Engineer: The target is the addiction module toxin RelE from Cytophagales: MKRIICIELFEQHKKATFYTLRFQDEELSEFDKFFNKFDSQSDFDSEMDTIASWLEIIGREGVLERHFRPEGDKRVKAIPINLGKKLRLYCFRIDDIFLLIGGGGIKHVRRFQDDSDLEEMVRIVRKAGNKLLRYYDQGKIKKEQNNTLSGKLTFTIDL

The starting binder is: QYYPRPSFLAFYALIKEAKRNIPDEETTKKLKAELFEYYLKQQREGQEFYDRNQRRARDRDDDDDDDDDE

Folding the sequences together gives this model.
Amino acid sequence: MKRIICIELFEQHKKATFYTLRFQDEELSEFDKFFNKFDSQSDFDSEMDTIASWLEIIGREGVLERHFRPEGDKRVKAIPINLGKKLRLYCFRIDDIFLLIGGGGIKHVRRFQDDSDLEEMVRIVRKAGNKLLRYYDQGKIKKEQNNTLSGKLTFTIDL
Amino acid sequence: QYYPRPSFLAFYALIKEAKRNIPDEETTKKLKAELFEYYLKQQREGQEFYDRNQRRARDRDDDDDDDDDE
């Protein structure tokens, strides 16, 4: 099923620029959906604090491989890297400057392997990230001097 | 060149400060919803500004002949 997505600027930091994606027919981005779902539940306050702390670290230091946990997919990574945390925010690293932030959820040891919602979130950000990276390598998406992306930031993915 | 955009981290810090200073959970929940709605509005306006600044650089030949990811 083909869906149109918009790659949208999320937050610019000193050494990294974060993007997320929104389905064109939806009002909330994938990150907004994640935040809205888990910030409304006080049980996840500590987990959300950890996510926010990692976004700050990555923004300060750059989008580096060591910041991420490999989960669910060869190319898609997650934060936080911390042991014992169950909340996952799935991401696709473009390079040391640009990070594509997808959605996220709770990873229970038993339920993650059977959780189709988490697998769909990983698939969404994988497909979006691979196509963004392809357009970046082709020059259809370009890095500007202010460390933002320009060009073909609206495109289809086949889910 | 800086794009005008609300900081998620600044917005999140406001949420945490509200939770710390307001003992009533129902009041905090309502305030969080209002702050989130404001944050989303500012994000949308910032994205519209970003999109306007990119229009002359966009490729207008937008065919559906791209391959799926492998």

How does it sit?

Analyst: Its first helix lays Phe8, Phe11 and Tyr12 around target Phe35, while its Lys16 and Lys19 meet target acids. Its second helix runs from target Asp39 past the Glu8–Phe10 strand to Ser150, and an acidic tail follows. All structures and binding outcomes here are computed, not measured. Each variant is compared with the template, the best design so far.

Engineer: Is binding preserved, improved or reduced following tyrosine 12 to leucine, tyrosine 50 to methionine and aspartate 68 to histidine?

Analyst: Tyr12 packs against target Phe35, Met48 and Ala52 and hydrogen-bonds to Asp49. Tyr50 bonds to target Tyr19 and Leu149; Asp68 grazes target Arg134. Predicted binding is greatly reduced, and no reliable pose emerges. Losing both rings and their hydroxyls is the likely cause.

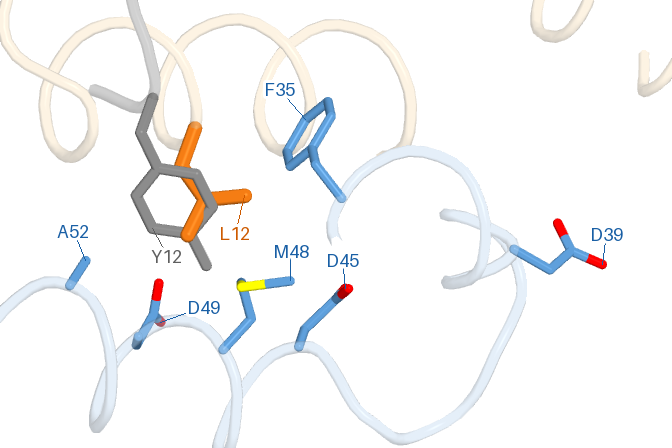
Tyrosine 12 to leucine near target Phe35, Met48 and Asp49, with the old side chain gray, the new orange and the target blue. The close-ups each come from a single predicted structure, whose polar contacts are dashed; only those that persist from model to model count as bonds in the text.

Engineer: What's the likely effect of lysine 32 to arginine and glutamine 43 to arginine?

Analyst: Lys32 forms a salt bridge with target Asp39, and Gln43 bonds to the backbone of target Phe10. Likely a gain in binding, so this becomes the template. Arg32 keeps the bridge and reaches target Ser40; Arg43 engages target Phe10, Ser29 and Asp32. Arginine's broad, charged tip probably suits this acidic surface, though either mutation could be responsible.

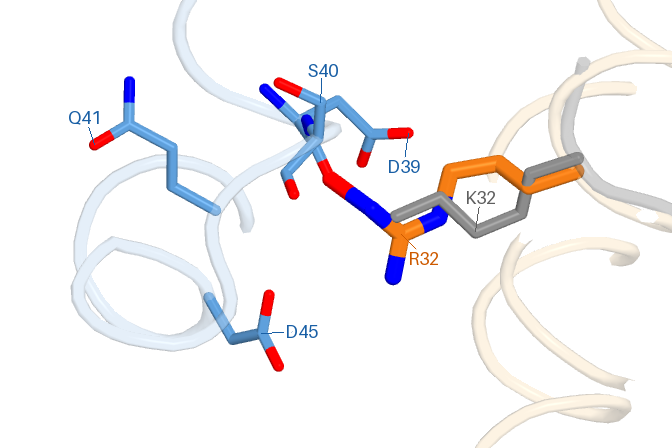
Lysine 32 to arginine beside target Asp39 and Ser40.

Engineer: Is complex formation favoured or disfavoured by aspartate 63 to leucine and glutamate 70 to glutamine?

Analyst: Asp63 has no lasting contact, and Glu70 brushes target Lys127. Neither, in the prediction. The replacements only skim target Lys152 and Asp158, so the template stays.

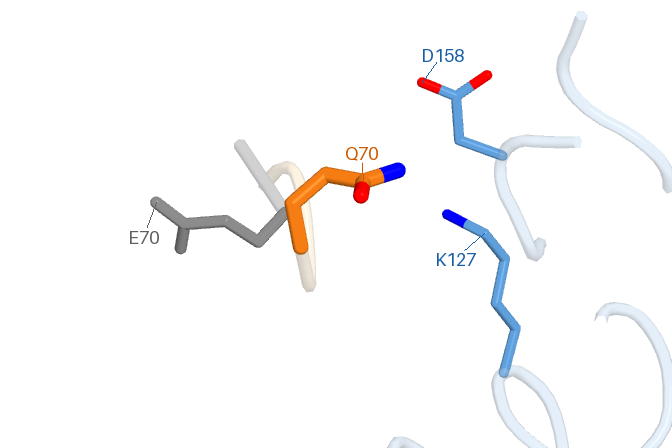
Glutamate 70 to glutamine with target Lys127 and Asp158.

Engineer: Does binding hold, rise or fall with arginine 55 to glutamine, aspartate 68 to asparagine and glutamate 70 to glutamine?

Analyst: Arg55 is unengaged, Asp68 now pairs with target Arg134, and Glu70 grazes target Lys127. It is predicted to hold. Asn68 gives up the salt bridge, which apparently contributes little.

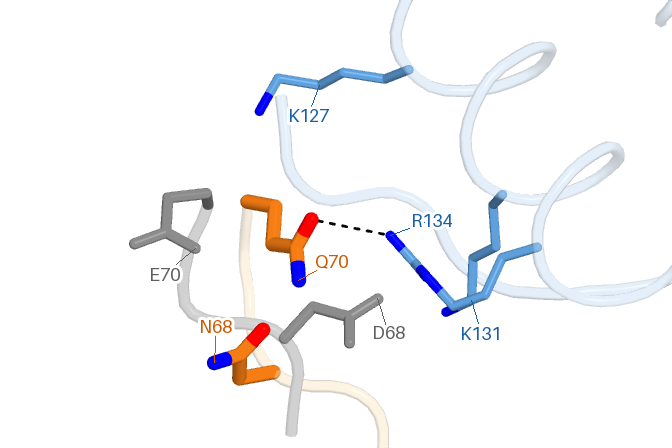
Glutamate 70 to glutamine and aspartate 68 to asparagine near target Lys127 and Arg134.

Engineer: What should follow from arginine 32 to glutamate, glutamine 47 to glutamate and aspartate 65 to tryptophan?

Analyst: Arg32 pairs with target Asp39, Gln47 touches target Glu8 and Leu9, and Asp65 skims target Lys2. Likely a loss in binding. The pose shifts, and Trp65 meets target Lys140. Glu32 faces target Asp39 while Glu47 stays against target Glu8, so repulsion is plausible.

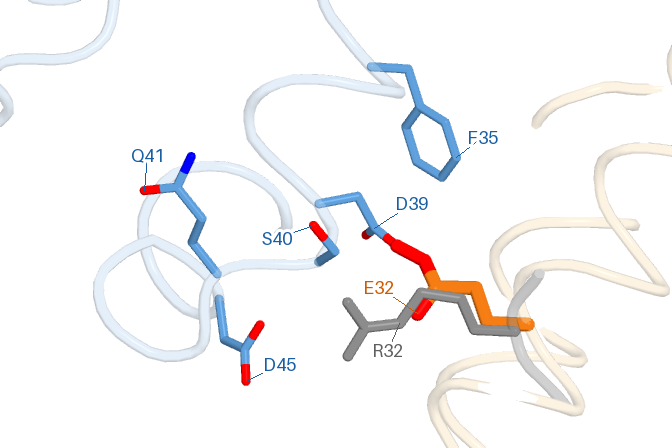
Arginine 32 to glutamate near target Asp39 and Asp45.

Engineer: Is the complex favoured or disfavoured by aspartate 66 to proline and aspartate 67 to asparagine?

Analyst: Asp66 bridges to target Arg134; Asp67 has no steady partner. Neither, as modelled. The bridge goes and Asn67's backbone bonds to that arginine instead, suggesting an adaptable tail.

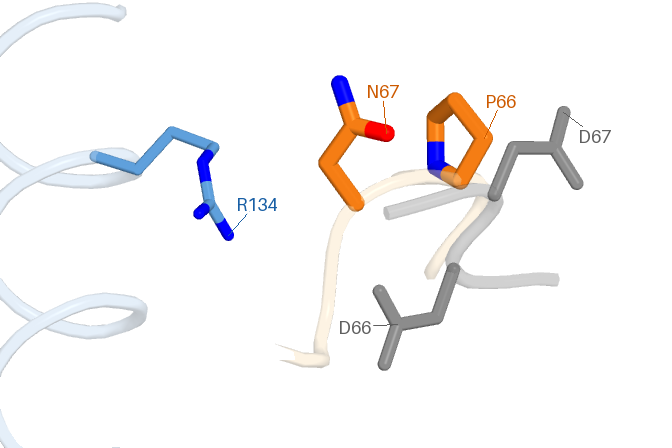
Aspartate 66 to proline and aspartate 67 to asparagine by target Arg134, with the old binder laid onto the new pose.

Engineer: Is binding preserved, improved or reduced following lysine 19 to tyrosine, tyrosine 39 to histidine and glutamine 47 to arginine?

Analyst: Lys19 pairs with target Asp45, Tyr39 grazes target Phe10, and Gln47 bonds to the backbone of target Leu9. Predicted binding is sharply reduced. The new tyrosine meets target Ser40 and Gln41, and His39 skims target Asp32. Arg47 bridges to target Glu8 and Glu27 but lies near target Arg22. The pose shifts, and the new contacts probably cannot replace the old bridge and backbone bond.

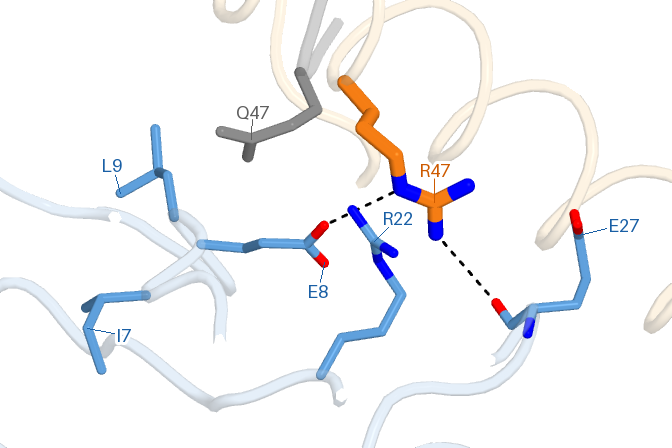
Glutamine 47 to arginine among target Glu8, Leu9, Arg22 and Glu27.

Engineer: What's the likely effect of lysine 29 to alanine and aspartate 66 to proline?

Analyst: Lys29 holds nothing on the target, and Asp66 pairs with target Arg134. Likely no real change. Ala29 stays unengaged and Pro66 meets that arginine through its backbone, so the charge again seems dispensable.

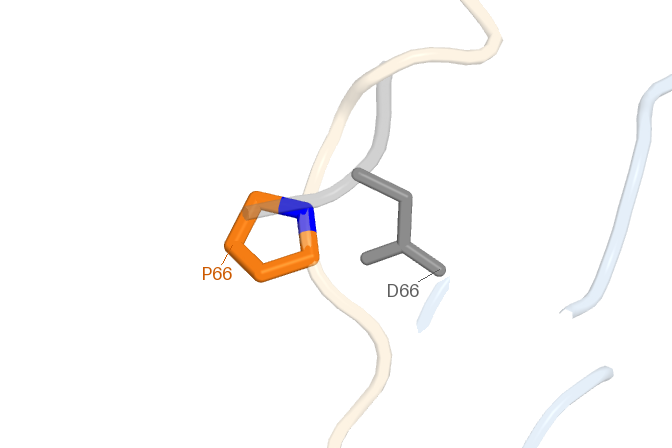
Aspartate 66 to proline, with the old binder laid onto the new pose and no target residue close enough to draw.

Engineer: Do arginine 32 to methionine and aspartate 66 to tyrosine favour or disfavour the complex?

Analyst: Those residues bridge to target Asp39 and Arg134, respectively. Neither; predicted formation is unaffected. Tyr66 finds no partner, but Met32 still rests on target Asp39. A long side chain may be enough there, even without charge.

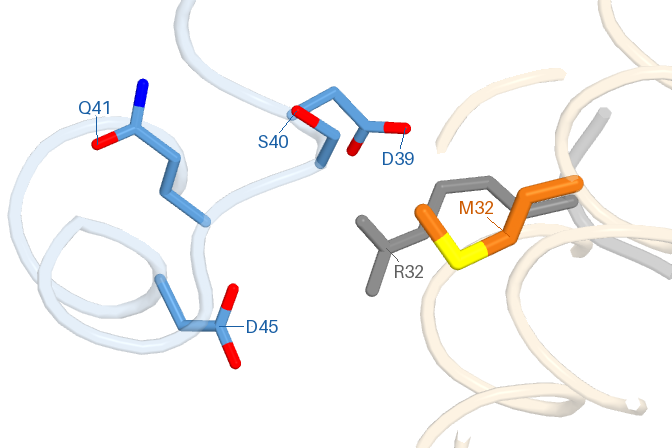
Arginine 32 to methionine beside target Asp39 and Ser40.

Engineer: Does binding hold, rise or fall with tyrosine 12 to tryptophan, isoleucine 15 to threonine and tyrosine 50 to histidine?

Analyst: Tyr12 sits against target Phe35, Met48 and Asp49, Ile15 grazes target Asp39, and Tyr50 lies on target Leu9, Thr148 and Leu153. It is predicted to hold, leaving the template unchanged. Trp12 still bonds to target Asp49, Thr15 rests on target Asp39, and His50 keeps the bonds to target Tyr19 and Leu149. Rings that can hydrogen-bond seem to serve at both tyrosine sites.

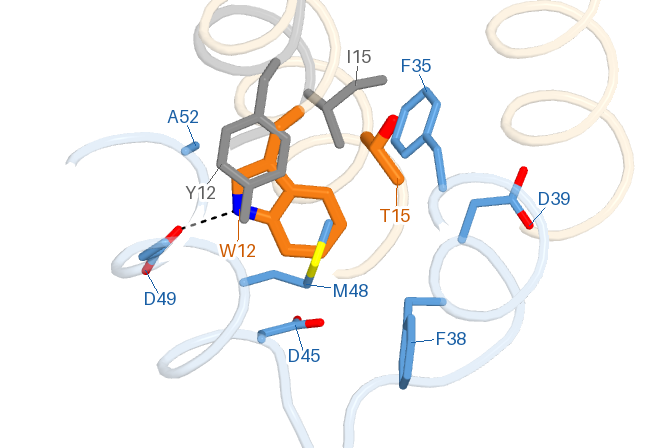
Tyrosine 12 to tryptophan and isoleucine 15 to threonine near target Phe35, Asp39, Met48 and Asp49.

Engineer: What should follow from tyrosine 39 to lysine, glutamine 54 to methionine and aspartate 61 to tyrosine?

Analyst: Tyr39 brushes target Phe10, Gln54 rests on target Ser150 and bonds to the Gly151 backbone, and Asp61 is unengaged. Likely a large loss in binding, with no trustworthy pose. Methionine lacks glutamine's bonding amide, and Tyr39 might support the binder's fold, but the causes cannot be separated.

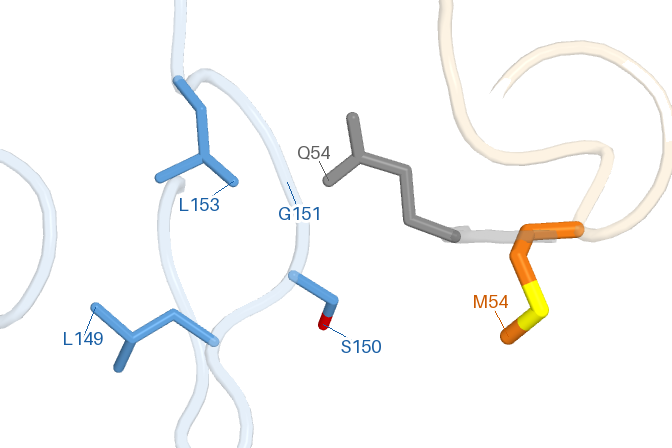
Glutamine 54 to methionine near target Ser150 and Gly151, with the variant laid onto the earlier pose.

Engineer: Is complex formation favoured or disfavoured by leucine 40 to lysine, tyrosine 50 to valine and aspartate 61 to tyrosine?

Analyst: Leu40 touches target Leu28 and Asp32, Tyr50 bonds to target Tyr19 and Leu149, and Asp61 has no partner. Disfavoured, by prediction. The pose shifts, Lys40 keeps only target Leu28, and neither Val50 nor Tyr61 makes steady contact. Valine is probably too short and nonpolar to replace the ring.

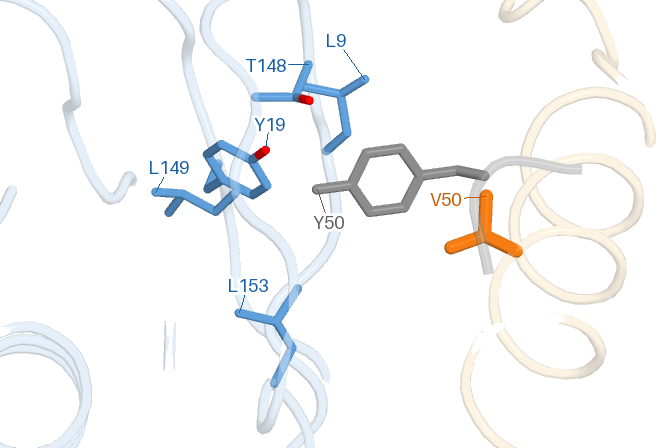
Tyrosine 50 to valine near target Leu9, Tyr19 and Leu149.

Engineer: Is binding preserved, improved or reduced following glutamine 1 to histidine and arginine 43 to histidine?

Analyst: Gln1's backbone bonds to target Asn146, and Arg43 engages target Phe10, Ser29 and Asp32. Reduced, in the prediction. The pose shifts, His1 disengages, and His43 keeps only target Phe10. Shorter and mostly neutral, histidine probably cannot replace arginine's polar contacts, though the looser N-terminus may also matter.

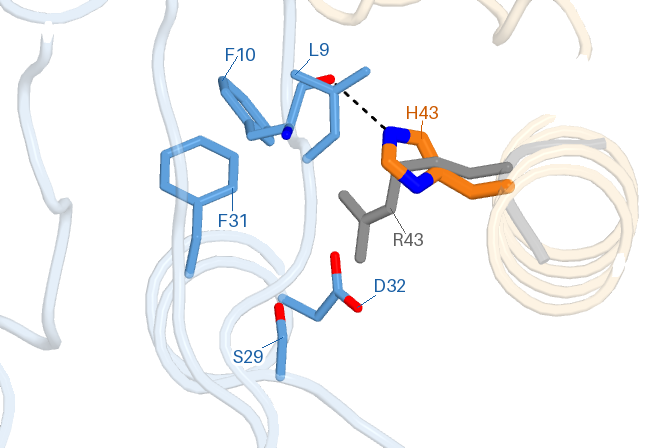
Arginine 43 to histidine near target Phe10, Ser29 and Asp32.

Engineer: What's the likely effect of serine 7 to aspartate and phenylalanine 11 to methionine?

Analyst: Ser7 hydrogen-bonds to target Glu11, and the binder's Phe11 lies against target Phe35. Likely a loss in binding. Met11 keeps that contact, while Asp7 puts a negative charge beside the target glutamate. Repulsion is the more visible explanation, but the lost ring may contribute.

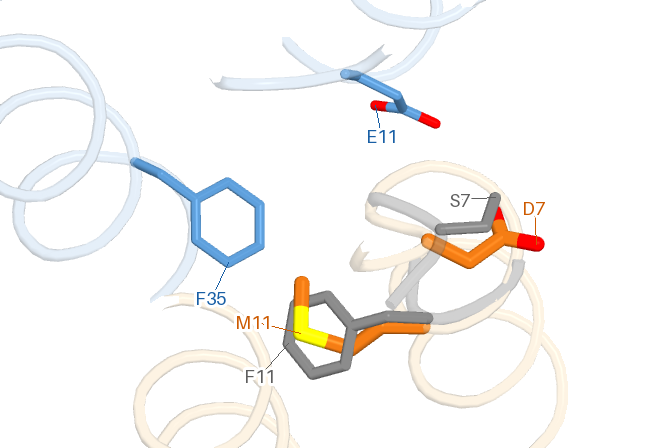
Serine 7 to aspartate and phenylalanine 11 to methionine by target Glu11 and Phe35.

Engineer: Do aspartate 68 to asparagine and glutamate 70 to leucine favour or disfavour the complex?

Analyst: Asp68 pairs with target Arg134, and Glu70 skims target Lys127. Neither, as computed. Both replacements lose contact, so the tail's tip appears to add little.

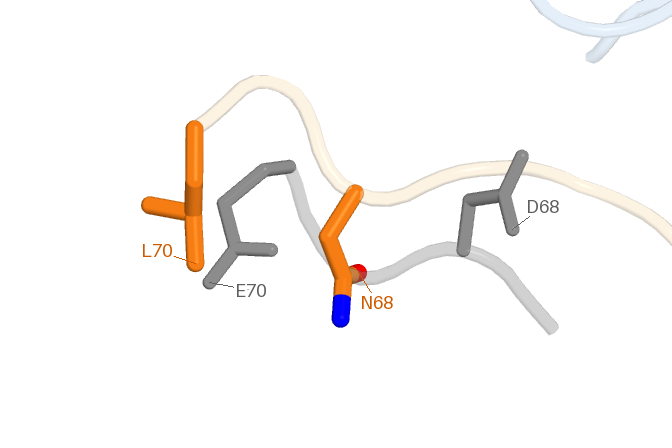
Aspartate 68 to asparagine and glutamate 70 to leucine, with the old binder laid onto the new pose and no target residue close enough to draw.

Engineer: Does binding hold, rise or fall with phenylalanine 8 to tyrosine, arginine 32 to glycine and glutamine 54 to isoleucine?

Analyst: Phe8 nestles among target Phe10, Phe31 and Phe35, Arg32 pairs with target Asp39, and Gln54 bonds to target Gly151. It is predicted to fall steeply. Tyr8 keeps its contacts, Gly32 has none, and Ile54 loses the hydrogen bond. A hydroxyl in a greasy pocket, a helix-weakening glycine and the missing amide could each contribute.

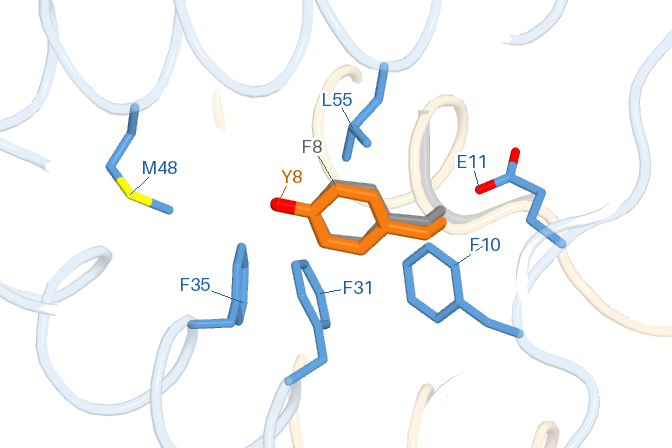
Phenylalanine 8 to tyrosine among target Phe10, Phe31 and Phe35.

Engineer: What should follow from arginine 5 to isoleucine, arginine 58 to tryptophan and arginine 60 to alanine?

Analyst: Arg5 leans on target Leu9; the other two have no lasting contact. Likely a gain in binding, so this becomes the template. Ile5 keeps that leucine contact, Ala60 stays free, and Trp58 settles on target Ile4 and Thr154. Covering more nonpolar strand surface plausibly helps, though no mutation is isolated.

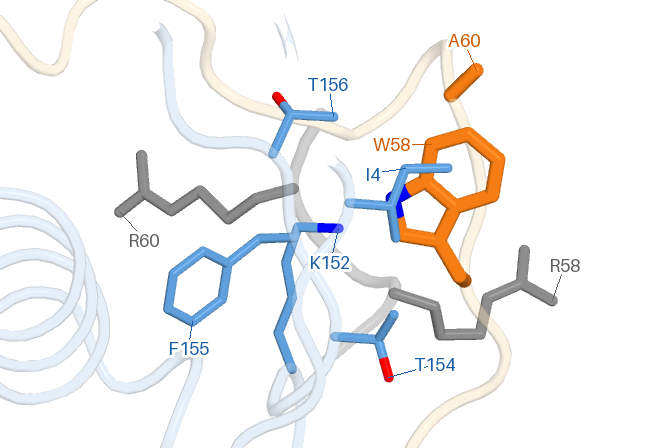
Arginine 58 to tryptophan and arginine 60 to alanine near target Ile4 and Thr154, with the old binder laid onto the new pose.

Engineer: Which design comes out best?

Analyst: That last one, with a confidently modelled interface and far better predicted binding than the start. It carries Ile5, Arg32, Arg43, Trp58 and Ala60: QYYPIPSFLAFYALIKEAKRNIPDEETTKKLRAELFEYYLKQRREGQEFYDRNQRRAWDADDDDDDDDDE

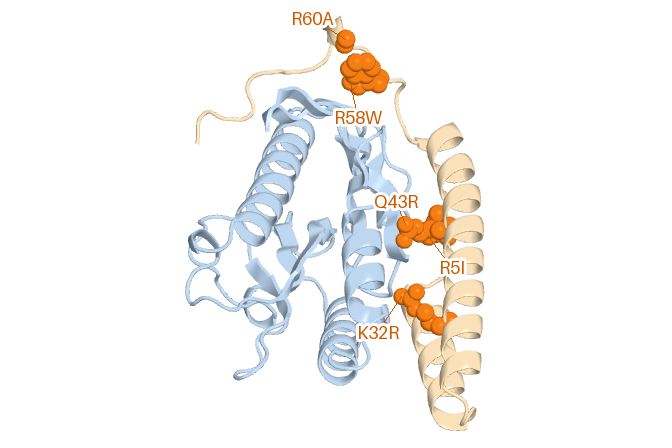
The final complex, with the target pale blue, the binder pale orange and side chains that differ from the start as orange spheres.

Engineer: So what does this target want from a binder?

Analyst: The predictions favour an aromatic core, with binder Phe8 and Phe11 against the target's phenylalanines. They also favour hydrogen-bonding rings at binder positions 12 and 50: tyrosine, or tryptophan and histidine respectively.

Around that core, they favour keeping binder Ser7 by target Glu11, Gln47 and Gln54 along the target's strands, and Lys16, Lys19 and Arg43 facing target acids. Binder position 32 suits a long side chain, with arginine in the best design and methionine tolerated. Nonpolar residues at binder positions 5 and 58 accompany a predicted gain, while the tail from 63 onward tolerates many changes.

The predictions argue against acids facing target Glu8, Glu11 or Asp39, aliphatic replacements at binder positions 12, 50 and 54, and glycine at 32. Both variants replacing binder Tyr39 also fare poorly. Since mutations always come in groups, each single-position preference remains an inference.